Substitutions in a minibinder against Regulator of sigma D

The target was the bacterial protein Regulator of sigma D.

Target sequence: MLTKLEQTKQALAGKHKAIDDWLDARQALLVEYMRLAGLTPARTKQRCLPKQEELQHFCDRLVDYVSAGHFEIYHHVVTAFEQASGETLELAKRIYPHIRATTEFALEFNDKYSDADEAQLLLLDDDLNELGPVLEDRFKQEDRLVKALHVVEFLSAQQA

Starting binder sequence: NESESPARISIRIEELTIDPSAGVYRVRVRVRMRGAGEEEIAFVNSFLDIMRRSFEALKRRAAR

In silico complex, binder last:
Amino acid sequence: MLTKLEQTKQALAGKHKAIDDWLDARQALLVEYMRLAGLTPARTKQRCLPKQEELQHFCDRLVDYVSAGHFEIYHHVVTAFEQASGETLELAKRIYPHIRATTEFALEFNDKYSDADEAQLLLLDDDLNELGPVLEDRFKQEDRLVKALHVVEFLSAQQA
Amino acid sequence: NESESPARISIRIEELTIDPSAGVYRVRVRVRMRGAGEEEIAFVNSFLDIMRRSFEALKRRAAR
């Protein structure tokens, strides 16, 4: 009797939780990015170098953001929308080259900076400046997927 | 009627384990496809590649 309603609420709650966690991770990543970027461009070379621990923490958060922590949302969106809308699958196909490219960039950044020595830290300003637009493109494409997910959740809730 | 249905793709992570103390690093992924052409297969391969690259980065971090 109430089983259908309970099943629908559980599915919606799971999707909302995952999206909320995703957006929380994005906000935390942006805070750390801005902290690192603020320390670098306006400072003299010696007093502006970040602590390696702060840079490593940012790299860990970057890897978490672009990697498997978000894969379930992409997987869920693609599989959930295939039956309901071929348009969502076609959107996902257009978006994933951007997701792949930005993931590769982030992983390369992590490879360079997760255990950087002092000489590599001198390159950080340029690489952070390049990373900013990469993250912006990533967030834009992710927002397109999130909007598509919200439409599906709305339609599913009305059918319940 | 498959003629009017779009291709269906399902990707499921059945296991994801990173345990440096036990020396276990394992991922298992199940992929199911119906009506998939070359574009859909390329899409799935892109997903799997992103996942593999991300898993290797997580594995290297755990080894630190």

All structures and changes in binding described here were computed predictions, not measurements.

1. The first variant had histidine in place of Ser10 and arginine in place of Ile11, in the binder's first strand. Ser10 had no steady target contact, while Ile11 made a backbone hydrogen bond to target His75. Predicted affinity was flagged as lower than that of the starting design, which remained the incumbent. The variant could not be placed confidently on the target, and neither substitution could be blamed alone.

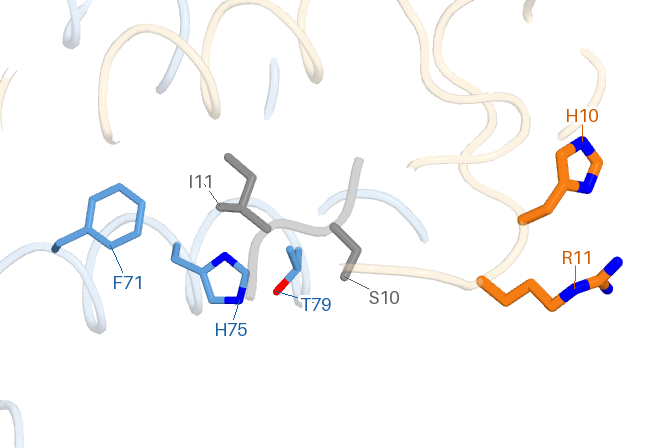
Arginine in place of Ile11 and histidine in place of Ser10, laid onto the incumbent's pose, with old side chains gray, new ones orange, and target Phe71, His75 and Thr79 blue. Dashes in these pictures mark polar contacts in a single prediction; the discussion ignores those that don't recur across predictions.

2. Proline was put in place of Leu58, a binder helix residue that grazed target Val63, Asp64, Ser67 and Ala68. Predicted binding was down against the incumbent. No reliable pose emerged. Proline lacks the backbone NH needed for helical hydrogen bonding and may have distorted the helix.

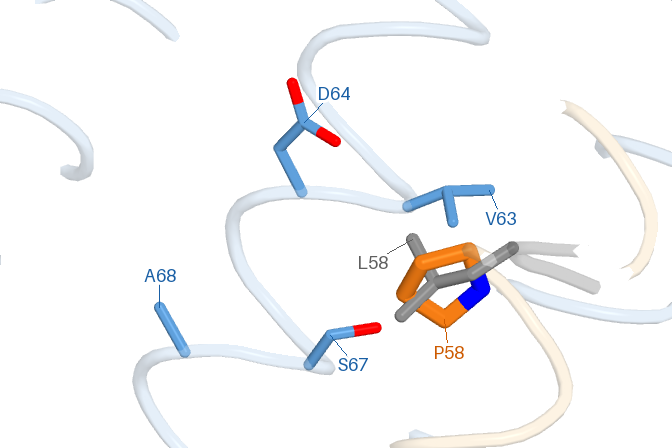
Proline in place of Leu58, near target Val63, Asp64, Ser67 and Ala68.

3. This variant carried serine in place of Ile11 and histidine in place of Arg61. Ile11 made its backbone bond to target His75. Arg61, late in the helix, lay against target Asp60, hydrogen-bonded to its backbone and formed a salt bridge with target Asp64. The pair was predicted to make the design bind worse. Its placement was uncertain, but histidine, shorter and mostly neutral, was probably a poor partner for the aspartates.

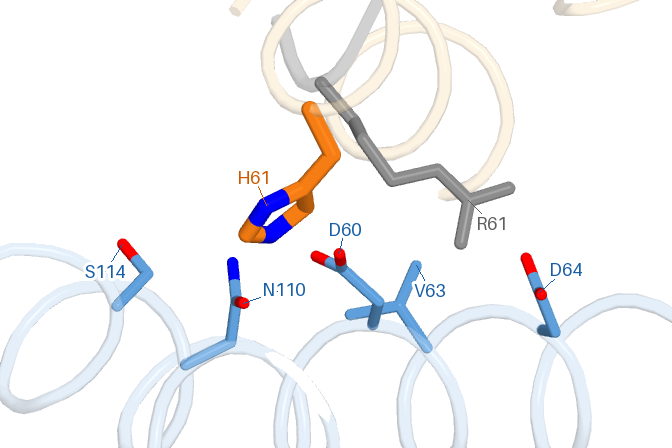
Histidine in place of Arg61, near target Asp60, Val63 and Asp64.

4. The binder helix received proline in place of Glu39, which brushed target Lys93, and tyrosine in place of Arg61, the partner of target Asp60 and Asp64. It seemed that these substitutions left predicted affinity lower. No dependable complex was modelled. Either a disturbed helix or the lost positive charge could have contributed.

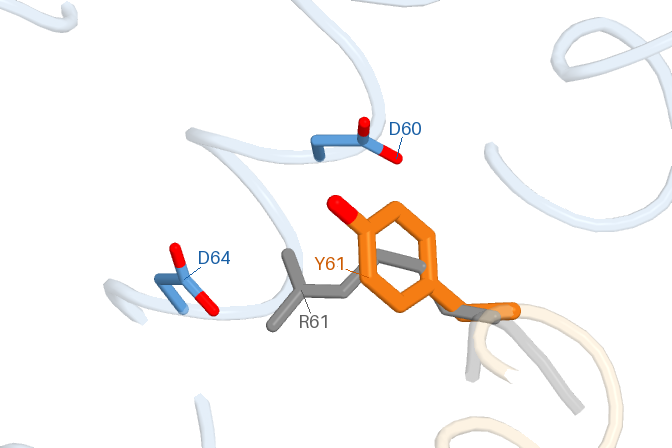
Tyrosine in place of Arg61, laid onto the incumbent's pose beside target Asp60 and Asp64.

5. Proline was put in place of Ala7, a binder loop residue with no steady target contact. Predicted affinity was flagged as far higher, and the variant became the incumbent. Pro7 made no steady contact either, but binder Phe47 and Met51 now packed against target His70. The benefit was presumably indirect, perhaps from stiffening the loop before the first strand.

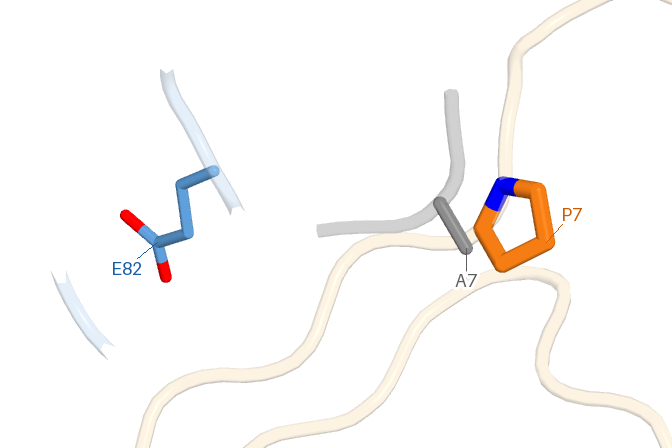
Proline in place of Ala7, shown with target Glu82.

6. Serine was put in place of Phe47, which reached from the binder helix to target His70, Tyr74 and Tyr96. Predicted binding fell far below the incumbent's. The variant had no trustworthy pose. A small polar side chain probably could not cover this aromatic surface.

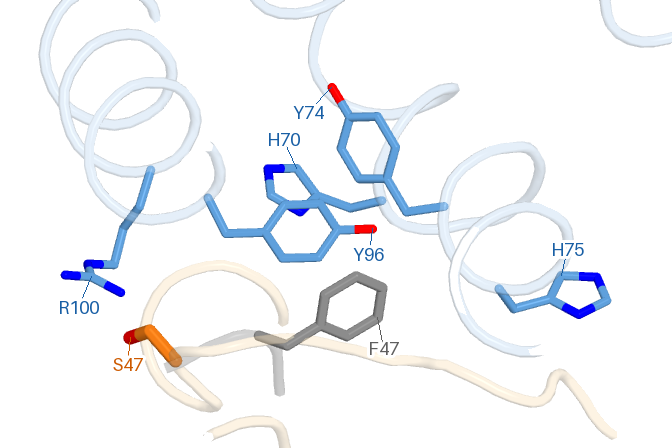
Serine in place of Phe47, near target His70, Tyr74 and Tyr96.

7. The helix received aspartate in place of Glu40, which formed a salt bridge with target Lys93, and methionine in place of Ile50, which lay against target His70, Arg100, Thr103 and Glu104. The design was predicted to bind better and became the incumbent. Both new residues kept those partners, although Asp40 now sat near the like charge of target Glu90, as did binder Arg8 near target Lys93. Flexible methionine may have fitted its site better, but the contacts did not explain the gain, and neither substitution was tested alone.

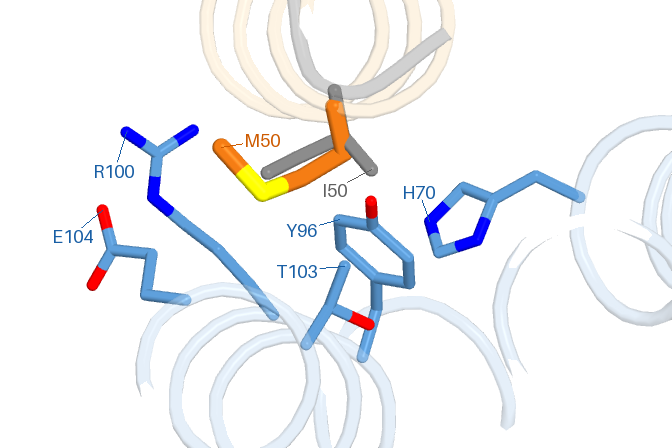
Methionine in place of Ile50, near target His70, Arg100, Thr103 and Glu104.

8. Valine was put in place of Phe47, whose ring met target His70, Tyr74 and Tyr96. This appeared to leave predicted affinity far lower. Val47 retained both tyrosines but not His70, and binder Pro7 and Arg8 lost contacts with target Glu82. New packing by binder Ile11 and Phe43 apparently did not compensate for the smaller side chain in this design.

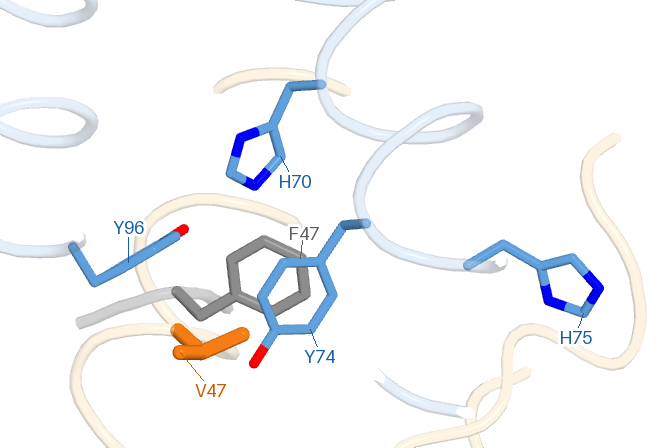
Valine in place of Phe47, near target His70, Tyr74, His75 and Tyr96.

9. This variant combined valine in place of Ile9, tyrosine in place of Phe43 and valine in place of Phe47. Ile9, in the first strand, touched target Val78. In the helix, Phe43 touched target Val78, Lys93 and Tyr96, and Phe47 touched target His70, Tyr74 and Tyr96. Predicted affinity was flagged as sharply down. Val9 shifted to target Leu89, Tyr43 hydrogen-bonded to target Tyr74 and traded Val78 for Ala92, and Val47 again lost target His70. Val47 alone had caused a large drop, so the effects of the other two were unresolved.

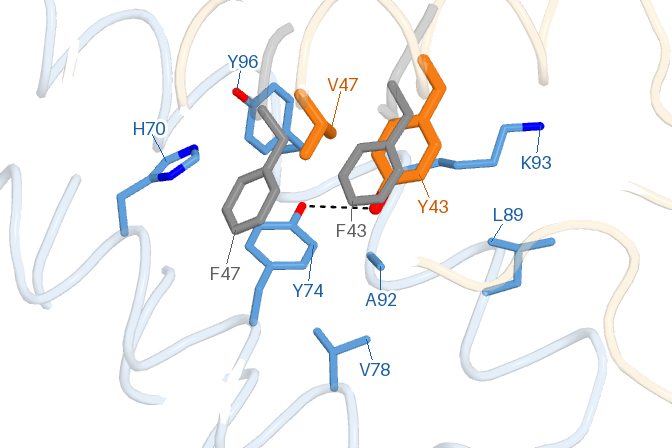
Tyrosine in place of Phe43 and valine in place of Phe47, near target His70, Tyr74, Val78, Ala92, Lys93 and Tyr96.

10. Aspartate in place of Glu39 accompanied valine in place of Phe47. Glu39 lay near the like charge of target Glu90, and Phe47 against target His70, Tyr74 and Tyr96. Modelled binding was far down against the incumbent. Asp39 only grazed target Lys93, and Val47 kept only target Tyr96. Any relief of charge repulsion was probably outweighed by loss of the ring.

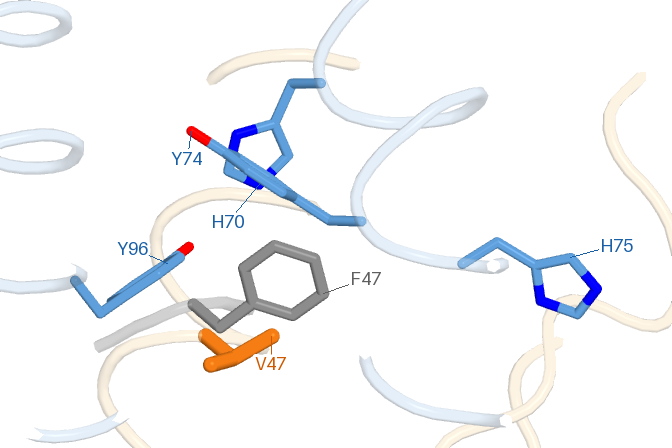
Valine in place of Phe47, shown with target His70, Tyr74, His75 and Tyr96.

11. Lysine was put in place of Arg53, a helix residue that formed a salt bridge with target Glu104 close to the positive target Arg100. The design was predicted to bind far worse. Lys53 kept the bridge, so local contacts did not explain the drop. Farther away, binder Pro7 and Arg8 lost contacts with target Glu82 while binder Ile11 gained target Val78 and Thr79, suggesting a shifted strand.

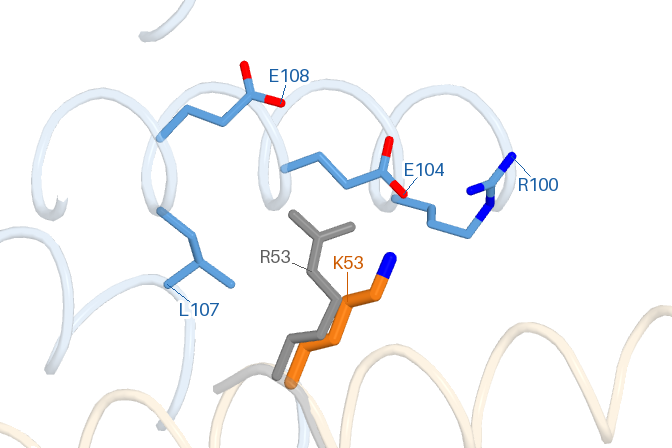
Lysine in place of Arg53, near target Arg100, Glu104, Leu107 and Glu108.

12. Glutamine was put in place of Leu16, a first-strand residue resting on target Phe71. It seemed to leave computed affinity far lower. Gln16 scarcely reached that ring, and binder Arg8 and Ile9 lost contacts with target Glu82 and Val78, respectively. A polar amide probably suited the aromatic surface less well than leucine had.

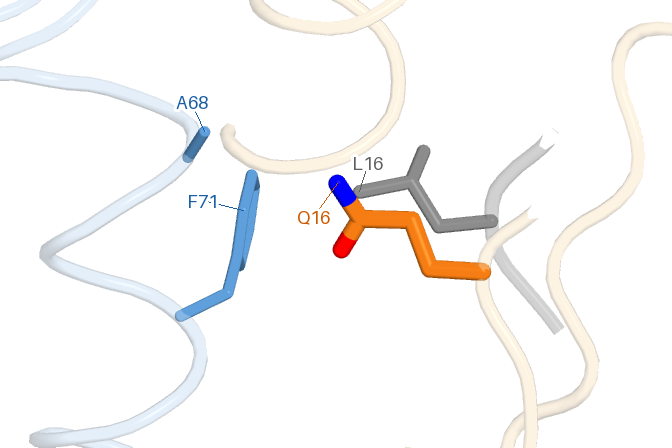
Glutamine in place of Leu16, near target Ala68 and Phe71.

13. This variant had arginine in place of Pro6, valine in place of Ile13 and valine in place of Ser54. Loop residue Pro6 had no steady contact, strand residue Ile13 touched target Phe71 and His75, and helix residue Ser54 touched target Ser67. Predicted affinity was flagged as up, and the variant became the incumbent. Arg6 brushed target Gly86, Val13 kept both partners, and Val54 reached target Phe71 as well as Ser67. Binder Pro7 moved from target Glu82 to Leu89, and binder Ile11 gained target Val78 and Thr79. Extra nonpolar cover for Phe71 was a plausible cause, although no substitution was isolated.

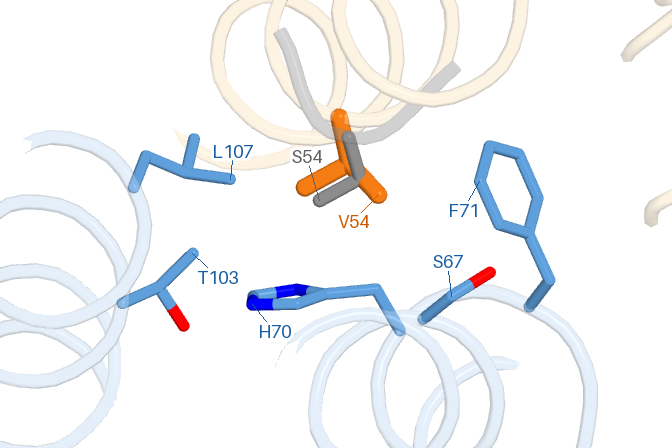
Valine in place of Ser54, near target Ser67, His70 and Phe71.

14. Valine in place of Phe47 was paired with glutamine in place of Arg52. Phe47 now touched target Tyr74, His75, Val78 and Tyr96, whereas Arg52, also helical, had no steady contact. Predicted binding was about level with the incumbent, which was retained. Val47 kept only target Tyr96, and Gln52 found no steady partner. The substitutions from variant 13 may have made the interface less dependent on the ring.

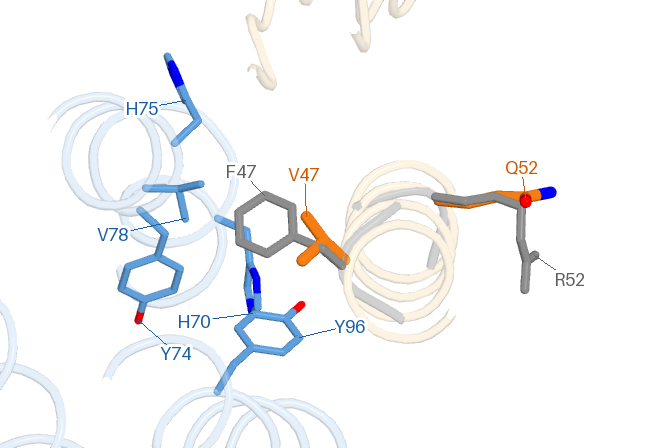
Valine in place of Phe47 and glutamine in place of Arg52, shown with target Tyr74, His75, Val78 and Tyr96.

15. Lysine was put in place of Arg53, which in this incumbent packed against and formed a salt bridge with target Glu104, near target Arg100. The design was predicted to bind about as well, and the incumbent stood. Lys53 kept the bridge but not the packing. A positive charge apparently sufficed here, although the contacts did not explain the contrast with variant 11.

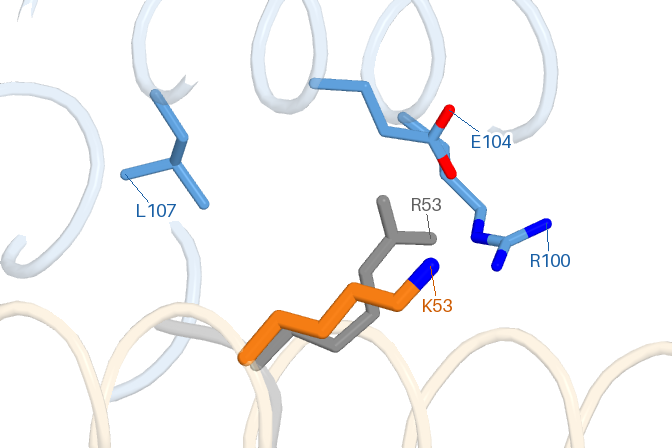
Lysine in place of Arg53, near target Arg100, Glu104 and Leu107.

16. Valine in place of Phe47 was combined with lysine in place of Arg53. Phe47 touched target Tyr74, His75, Val78 and Tyr96, and Arg53 paired with target Glu104. The combination appeared to leave predicted affinity about where it was, and it was not carried forward. Val47 touched only target Tyr96, and Lys53 kept the salt bridge. Taken with variant 15, this suggested that valine itself now cost little.

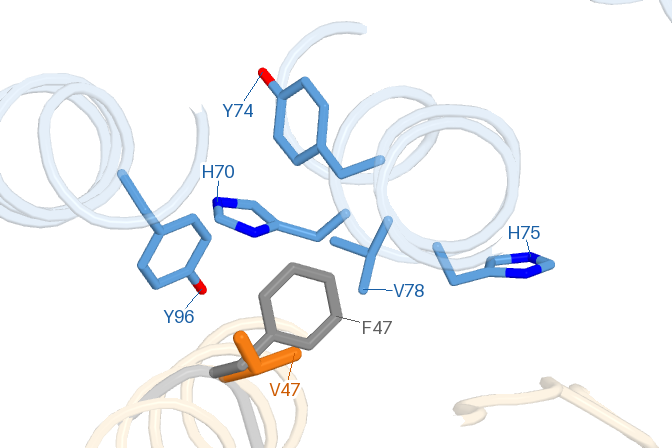
Valine in place of Phe47, near target Tyr74, His75, Val78 and Tyr96.

17. Threonine in place of Arg8 accompanied valine in place of Phe47. Arg8, in the first strand, rested on target Glu82, and Phe47 on target Tyr74, His75, Val78 and Tyr96. Predicted affinity was flagged as roughly flat, and the incumbent was kept. Thr8 only skimmed target Glu82, and Val47 again held only target Tyr96. Neither large side chain seemed essential in this background.

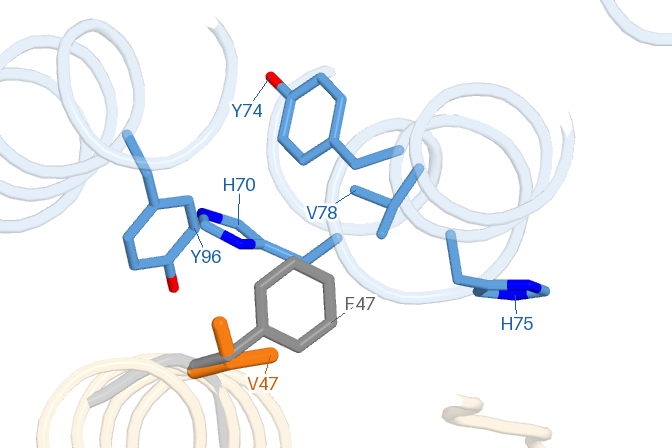
Valine in place of Phe47, shown with target His70, Tyr74, His75, Val78 and Tyr96.

18. The helix received tyrosine in place of Phe47, methionine in place of Phe55 and valine in place of Arg61. Phe47 touched target Tyr74, His75, Val78 and Tyr96, Phe55 grazed target Phe71, and Arg61 formed salt bridges with target Asp60 and Asp64. Predicted binding was far down against the incumbent. Tyr47 packed against target His70, Tyr74 and Tyr96 and hydrogen-bonded to the His70 backbone, while Met55 settled on target Phe71. Val61 touched target Asp60 and Val63 but could form no salt bridge. That loss was a plausible cause, though the other substitutions may have contributed.

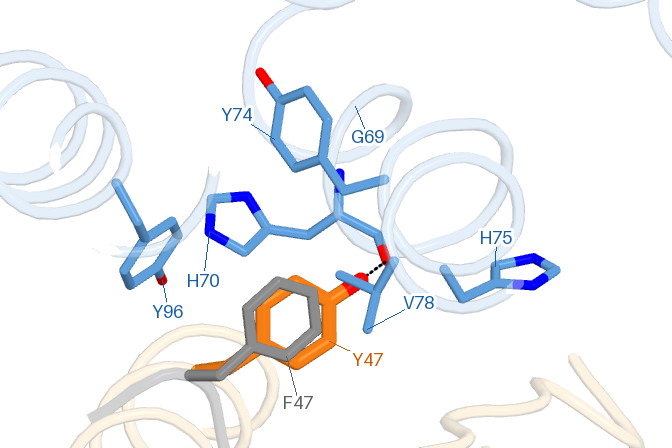
Tyrosine in place of Phe47, near target His70, Tyr74, His75, Val78 and Tyr96.

The best design was variant 13, which had a confidently modelled interface and was predicted to bind far better than the start. It differed from the start by Arg6, Pro7, Val13, Asp40, Met50 and Val54.

Final binder sequence: NESESRPRISIRVEELTIDPSAGVYRVRVRVRMRGAGEEDIAFVNSFLDMMRRVFEALKRRAAR

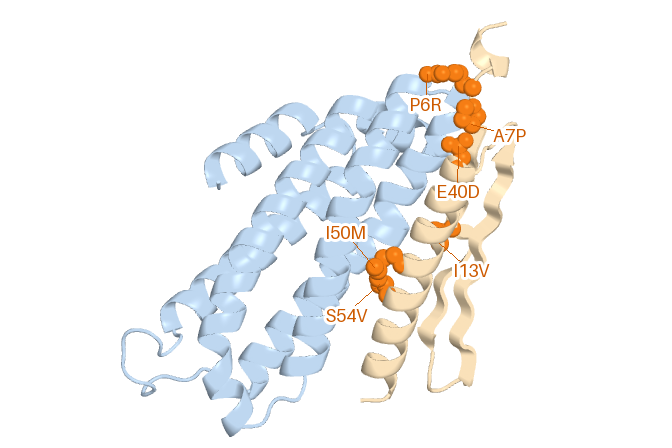
The final complex, with the target pale blue, the binder pale orange and the side chains that differ from the start as orange spheres.

The predictions favored a nonpolar core against the target's aromatic surface. Binder Val13, Leu16, Val27, Met51 and Val54 surrounded target Phe71, while binder Met50 and Met51 met target His70. Binder Phe43 and Phe47 shared target Val78 and Tyr96, with Phe47 also reaching target Tyr74 and His75. Phenylalanine was the safest choice at position 47, since valine was tolerated only after the substitutions of variant 13. Proline was strongly favored at loop position 7, although it initially made no steady contact.

Around this core, the favored design carried complementary charges. Binder Glu39 and Asp40 paired with target Lys93, and binder Asp49 with target Arg100. Binder Arg53, Arg60 and Arg64 met target Glu104, Asp111 and Asp60, respectively, and binder Arg61 bridged target Asp60 and Asp64. Arginine was more dependable than lysine at position 53. The predictions argued against serine at binder position 47, glutamine at position 16 and proline within the helix. They also favored keeping Arg61, as every variant lacking it fared worse, although each carried other substitutions too.